Target, an ATP-binding cassette domain-containing protein: MLELRNVSFRVAEGSKDEEKGILENVSFTLEDNKFVAITGPNGGGKSTLAKIIAGIEKPTQGQILLDGEDITNWSITERAKHGISYAFQQPVRFKGVTVFDLINLAAGKEISLSEACQYLSEVGLCAKDYINREVNASLSGGEMKRIEIATVMARGTKLSVFDEPEAGIDLWSFQNLIQVFEKMHKEKKGSILIISHQERILNTADEILVIADGKLVKRGSKEEVLPALLDAAQAETGCEMWQKGVQK

Starting design, a 69-residue minibinder: SPFHPSKRKTRALEDFLEEIARSFKENGVSPDNANKVIFLLQLLLGHENLSPRIRRGLKETHEMIKAAQ

A model of the two together, with the target as the first chain:
Amino acid sequence: MLELRNVSFRVAEGSKDEEKGILENVSFTLEDNKFVAITGPNGGGKSTLAKIIAGIEKPTQGQILLDGEDITNWSITERAKHGISYAFQQPVRFKGVTVFDLINLAAGKEISLSEACQYLSEVGLCAKDYINREVNASLSGGEMKRIEIATVMARGTKLSVFDEPEAGIDLWSFQNLIQVFEKMHKEKKGSILIISHQERILNTADEILVIADGKLVKRGSKEEVLPALLDAAQAETGCEMWQKGVQK
Amino acid sequence: SPFHPSKRKTRALEDFLEEIARSFKENGVSPDNANKVIFLLQLLLGHENLSPRIRRGLKETHEMIKAAQ
Repeated sequence: MLELRNVSFRVAEGSKDEEKGILENVSFTLEDNKFVAITGPNGGGKSTLAKIIAGIEKPTQGQILLDGEDITNWSITERAKHGISYAFQQPVRFKGVTVFDLINLAAGKEISLSEACQYLSEVGLCAKDYINREVNASLSGGEMKRIEIATVMARGTKLSVFDEPEAGIDLWSFQNLIQVFEKMHKEKKGSILIISHQERILNTADEILVIADGKLVKRGSKEEVLPALLDAAQAETGCEMWQKGVQK
Repeated sequence: SPFHPSKRKTRALEDFLEEIARSFKENGVSPDNANKVIFLLQLLLGHENLSPRIRRGLKETHEMIKAAQ
């Protein structure tokens, strides 16, 4: 179980003495084997929050606990050793490294070609076509994202953090990607924390966290949170929701 | 090939980390290259059989990233 207690993050802005608050007093718990989505306006602090959980950024104030142990000052390496991984918005590519190499490295032990091929099958890739391919620019964004998820599966994480995994892929590839996340969740392969704006991801999640202006402004099930988000979006487009009084 | 894929990936990672370290010294710590180092740190942390060049490269580049923060 991951817990954040009054997590704040401030950065220097312009002059030496000025600071900008990116996150302010963010508190929540993430239960084991949960699919949780983080959403909200761009620039509201979502990616910073994910990076703080992964140990890429250190909070200015507050605490982070993993199974009751204070991990606030743990390095990226220490967090990853205890099962916290972060998937970047843009997957990393490597000259001279094949898909098999990447999955084998992620597993942390020697695995067979058959085992590596199974991970590719789980992410909807034909292993015969991909297992020996080099992880370079010839792979599409959707292909790379699936390969990245295969590495997360091979590692066997306790908490996997995905920062806008839909970015840079087409709608059809994205629909298939959702099925992979649903399978990971059904098979209880750890908790999944996804930053997304996509309604399909939000509908799949057990819980939705809304981060705006550095603060956790709403938390709940998709049934509790999605109607409020849709009503707000319609109001922003000038389609007023005064008739909503009939339904609420 | 199936013969020795680990040797090829080891060489590729060694060369990659040396290139990143060189770039950090010459051009400073870029966000894109920092992300690549962080990805490798997460990916490789469980490997006891990493070459000394990979371990040194990860440590050196990671320390440069931390110093730039």

The site runs from target Ile56, Ile76 and Ala80, across a loop bearing Phe88, Val92 and Phe94, to a helix carrying Asp101, Leu102 and Leu105. Binder helix 2 spans these regions, while helix 1 meets target Phe94, Gly96, Asp101 and Leu105. All structures and binding outcomes are computed, and none is measured. Each trial alters the best design so far, called the working design, and only improvements are carried forward.

In trial 1, introducing p.Lys36Ala greatly impairs predicted binding. Binder Lys36, in helix 2, rests against target Val92, whereas the alanine variant cannot be placed reliably on the target. The lysine's long hydrocarbon stem may supply packing that a methyl group cannot.

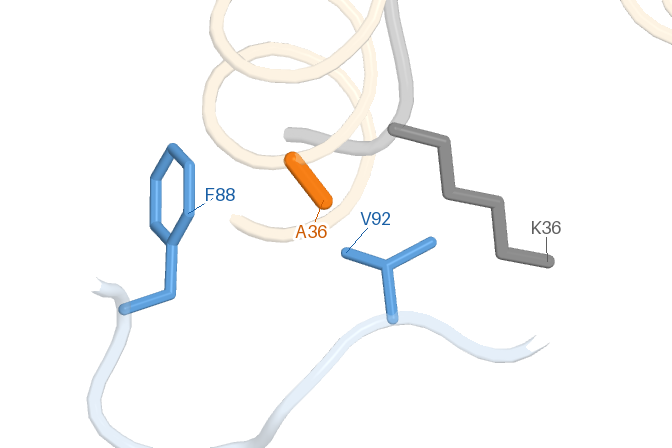
Substitution p.Lys36Ala, overlaid on the earlier design's pose, with the old side chain in gray, the new one in orange and target Phe88 and Val92 in blue. The close-ups each come from a single predicted structure, whose polar contacts are dashed; the description keeps to bonds found in a majority of the models.

In trial 2, p.Lys9Leu produces much tighter predicted binding. In helix 1, leucine keeps the lysine's contacts with target Asp101 and Leu105 and adds Val97, suggesting that a branched nonpolar side chain suits this patch. The binder's N-terminus also engages: its Ser1 forms a backbone-to-backbone hydrogen bond with target Glu110, and its Phe3 meets target Asn104 and Leu105. Leu9 enters the working design.

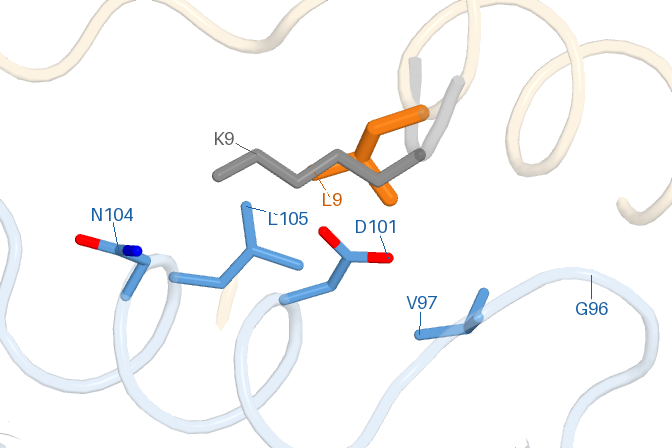
Substitution p.Lys9Leu with target Val97, Asp101 and Leu105.

In trial 3, the binder bearing p.Asn35Glu is predicted to engage the target about as tightly as the working design does. Both side chains lie against target Phe88 from helix 2, and the added charge gains no partner.

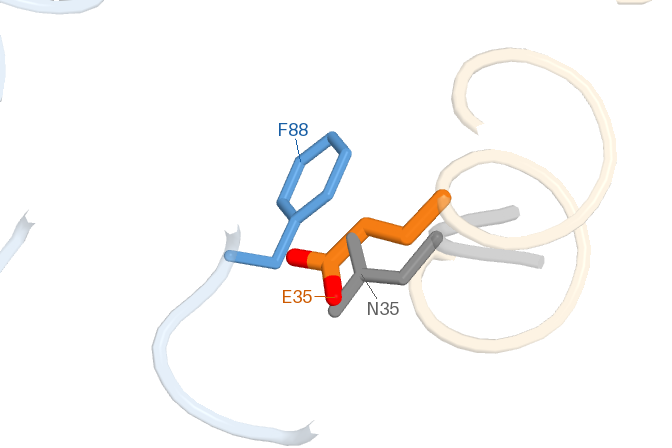
Substitution p.Asn35Glu beside target Phe88.

Trial 4 builds p.Ser1Gln into the working design, and the variant is modelled as neither appreciably stronger nor weaker. The N-terminal hydrogen bond to target Glu110 persists, as is reasonable for a bond made by main-chain atoms.

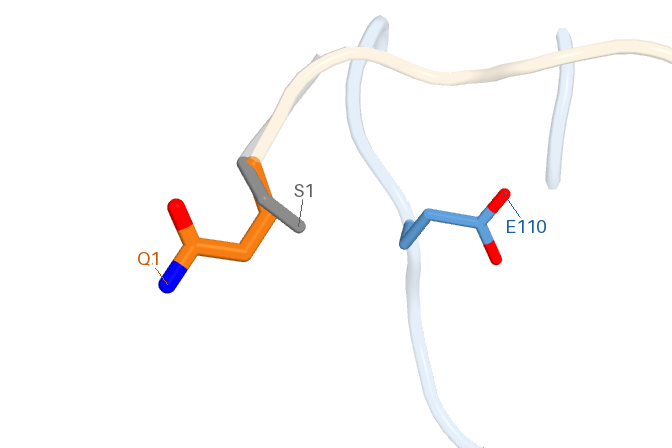
Substitution p.Ser1Gln with target Glu110.

In trial 5, the binder bearing p.His62Met falls far below the working design in predicted binding. Binder His62, in helix 3, only grazes target Ile76, and methionine makes no lasting target contact. The binder shifts, losing hydrogen bonds to target Glu110 and Gly96 and the contact between its Leu9 and target Val97, while gaining contacts with target Phe88, Gln90 and Gly108. The histidine may support the binding geometry indirectly, since its own contact hardly explains so large an effect.

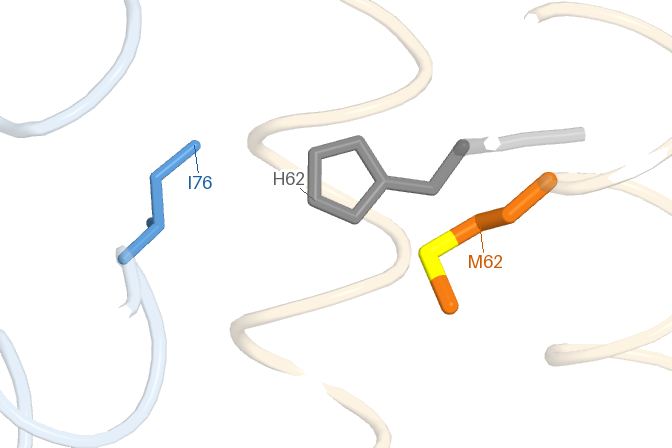
Substitution p.His62Met with target Ile76.

In trial 6, introducing p.Phe39Leu has essentially no effect on predicted binding. This helix 2 position still meets target Val92 and Phe94 but no longer reaches Leu102. A smaller hydrophobic side chain appears sufficient.

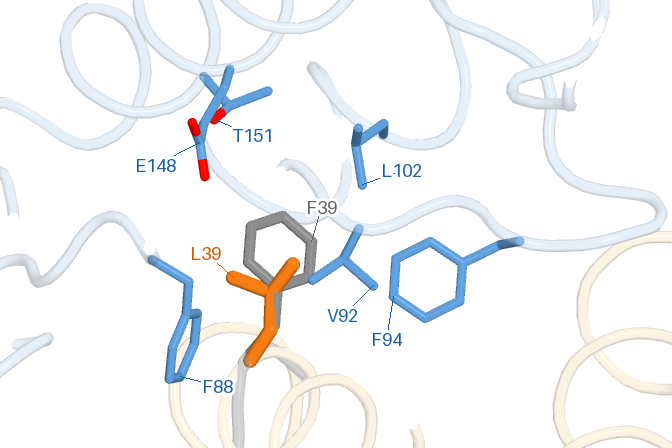
Substitution p.Phe39Leu among target Phe88, Val92, Phe94 and Leu102.

In trial 7, p.Leu43Ile leaves computed binding about the same. Either isomer in helix 2 contacts target Leu105 and Ala106, so this nonpolar surface seems indifferent to where the side chain branches.

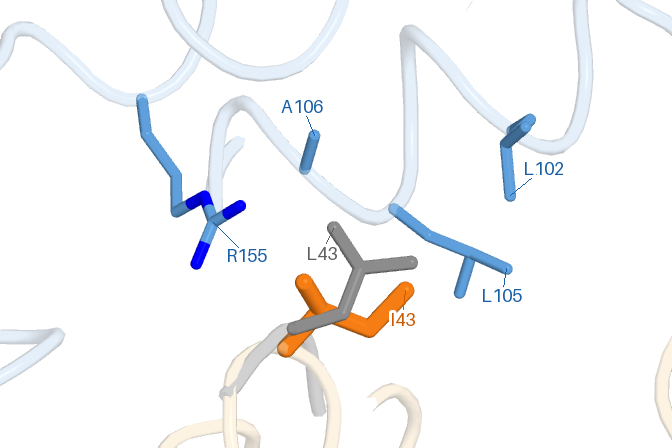
Substitution p.Leu43Ile with target Leu102, Leu105 and Ala106.

In trial 8, the binder bearing p.Phe16Asn is predicted to engage the target more tightly than the working design does. Asparagine preserves the contact between helix 1 and target Phe94 and adds a hydrogen bond to the backbone of target Lys95. The backbone of binder His4 also gains a hydrogen bond to target Glu110. The small amide plausibly satisfies a polar group on the target loop that a phenyl ring cannot. Asn16 joins Leu9 in the working design.

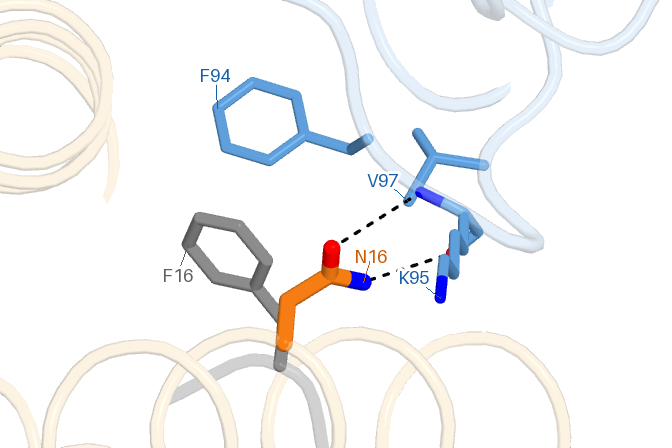
Substitution p.Phe16Asn with target Phe94, Lys95 and Val97.

Trial 9 builds the reversion p.Leu9Lys into the working design, giving a weaker predicted binder. Lysine forms a salt bridge with target Glu110 but gives up Val97. Binder Ser1 loses its hydrogen bond and binder Phe3 leaves target Asn104 and Leu105, although binder Leu13 now touches the latter. As in trial 2, nonpolar packing and the accompanying N-terminal contacts appear to be worth more than a charge here.

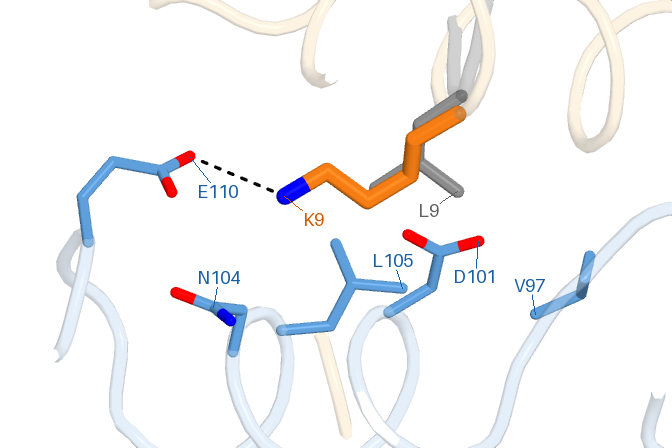
Substitution p.Leu9Lys with target Val97, Asp101, Leu105 and Glu110.

In trial 10, the binder bearing p.Asn16Tyr underperforms the working design in predicted binding. Tyrosine still contacts target Phe94, but hydrogen-bonds to the target backbone at Arg93 instead of Lys95, and binder Phe39 loses target Leu102. Both aromatic residues tried here trail asparagine, suggesting that compact size or the particular backbone partner matters.

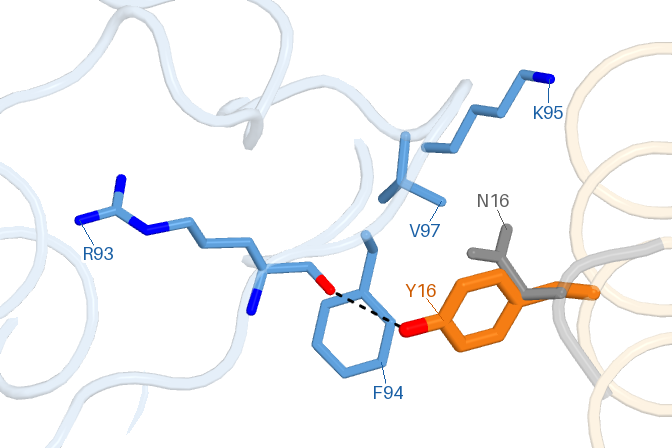
Substitution p.Asn16Tyr with target Arg93, Phe94 and Lys95.

In trial 11, introducing p.Pro2Lys has no appreciable effect on modelled binding. In the binder's N-terminal loop, proline brushes target Lys109 and Glu110, and lysine brushes only Glu110. The hydrogen bond from binder Ser1 disappears, which suggests that this bond alone does not account for the preference at position 9.

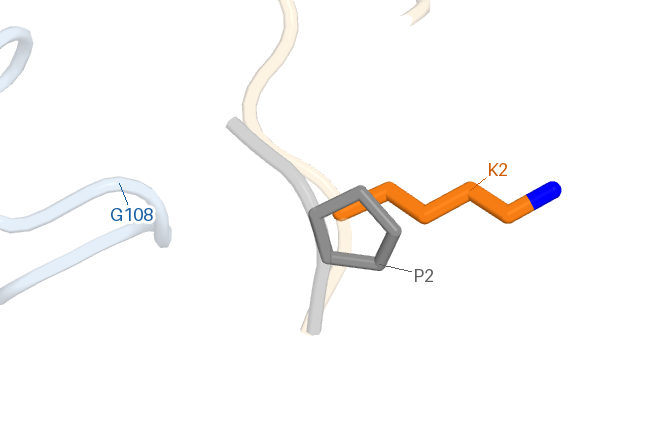
Substitution p.Pro2Lys with target Gly108.

In trial 12, p.His47Asn yields essentially unaltered predicted binding. Binder His47, in the loop after helix 2, hydrogen-bonds to the backbone of target Leu105 and lies against that residue and Gly108, whereas asparagine holds no steady contact. New contacts, from binder Phe3 to target Gly108 and from binder Leu13 to target Leu105, may compensate.

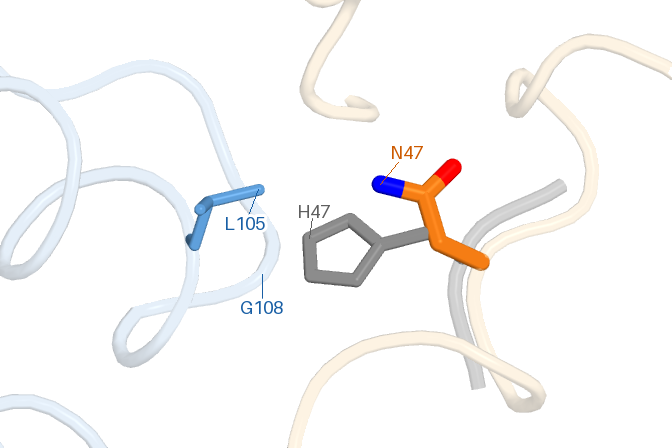
Substitution p.His47Asn with target Leu105 and Gly108.

In trial 13, the binder bearing p.Ile38Tyr is expected to hold the target about as tightly as the working design does. Both residues reach from helix 2 to target Ile56, Ile76 and Phe88, so this patch apparently has room for a ring. Added packing of binder Gln42 on target Tyr86 and binder Leu43 on target Leu105 brings no evident benefit.

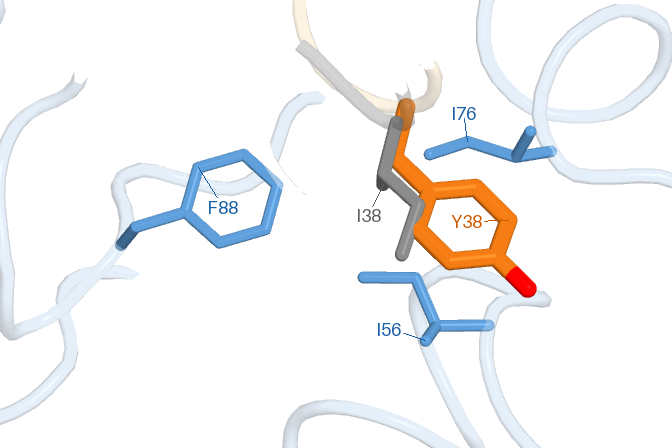
Substitution p.Ile38Tyr among target Ile56, Ile76 and Phe88.

Trial 14 builds p.Leu44Phe into the working design, and the variant is predicted to be about equally strong. Phenylalanine, at the end of helix 2, meets target Leu105 as leucine does. That target residue gains binder Leu13 as a partner and loses binder His47, possibly an even exchange.

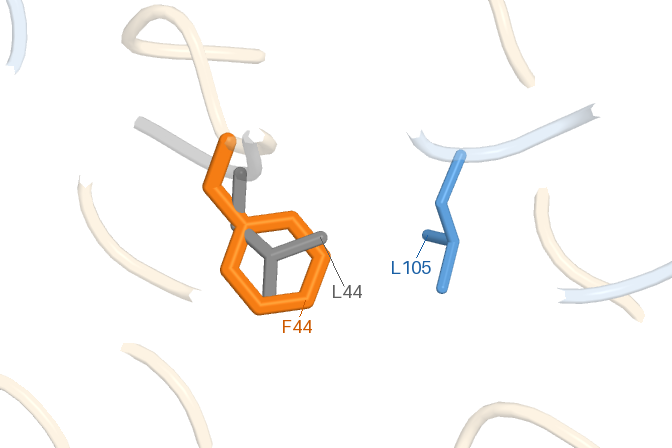
Substitution p.Leu44Phe beside target Leu105.

In trial 15, the binder bearing p.Ser1Asn performs like the working design in the predictions. Asparagine keeps the main-chain hydrogen bond with target Glu110, as serine and glutamine do, again implying little role for the side chain.

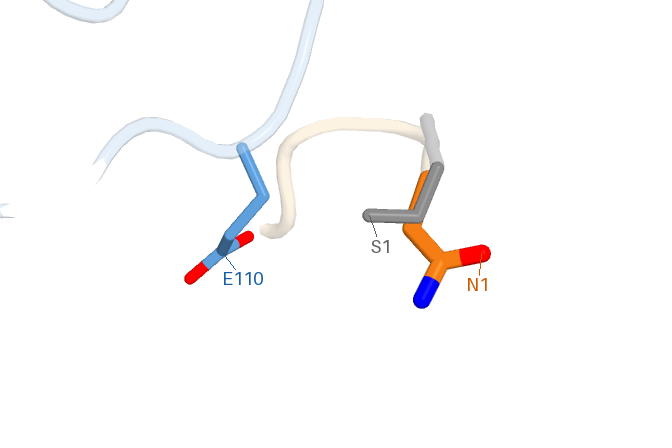
Substitution p.Ser1Asn with target Glu110.

In trial 16, introducing p.Leu45Ala improves predicted binding. In the working design, Leu45 sits just beyond helix 2 and contacts target Thr77, while alanine contacts both Thr77 and Ala80. Binder Leu43 gains target Leu105, and binder Gln69 gains a hydrogen bond to the backbone of target Ile56. Contacts from binder Phe39 to target Leu102 and from binder His47 to target Gly108 are lost. The smaller side chain may let the binder settle closer to the target helix, and Ala45 is retained.

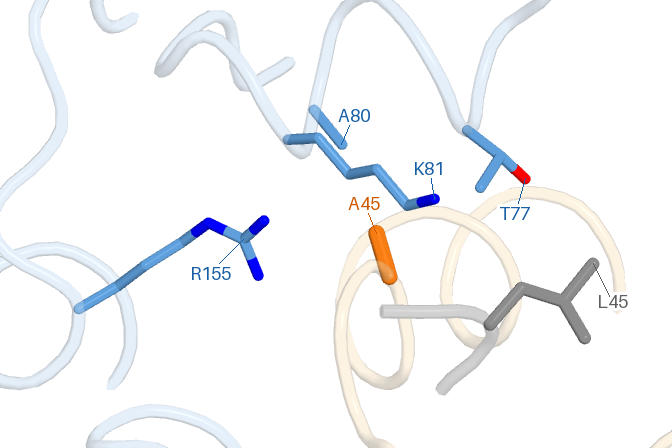
Substitution p.Leu45Ala with target Thr77, Ala80 and Lys81.

The best design overall combines p.Lys9Leu, p.Phe16Asn and p.Leu45Ala. It is predicted to bind far better than the starting design, and its interface is modelled with confidence.

Final sequence: SPFHPSKRLTRALEDNLEEIARSFKENGVSPDNANKVIFLLQLLAGHENLSPRIRRGLKETHEMIKAAQ

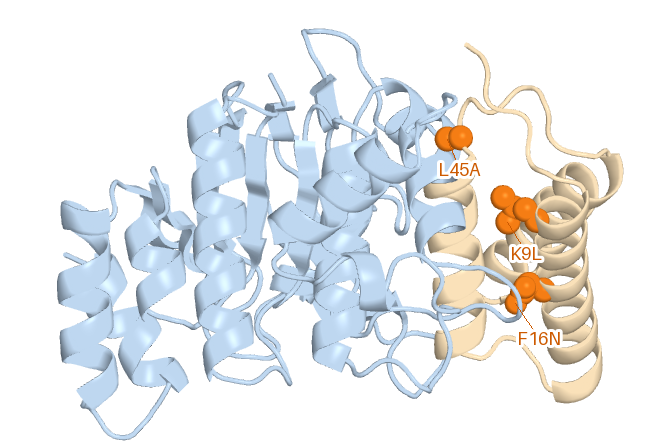
The final complex, with the target in pale blue, the binder in pale orange and the side chains that differ from the start as orange spheres.

Against this target, the predictions favor a binder that covers the nonpolar patches and hydrogen-bonds to the adjacent backbone. On helix 1, they favor leucine at position 9, against target Val97 and Leu105, and a compact amide at position 16, reaching target Phe94 and the Lys95 backbone. Salt bridges from binder Arg8 to target Asp101 and from binder Glu19 to target Lys95 flank these positions, though no trial tests them.

Along helix 2, the favored design keeps the long Lys36 side chain against target Val92 and Phe94. Binder positions 38, 39, 43 and 44 supply hydrophobic packing, and each tolerates the aliphatic or aromatic alternative tried. Position 45 does better with a small side chain facing target Thr77 and Ala80, while binder positions 1, 2, 35 and 47 accept the polar substitutions tried. The predictions argue against lysine at binder position 9, aromatic rings at 16, alanine at 36, leucine at 45 and methionine in place of His62, even though that histidine scarcely meets the target.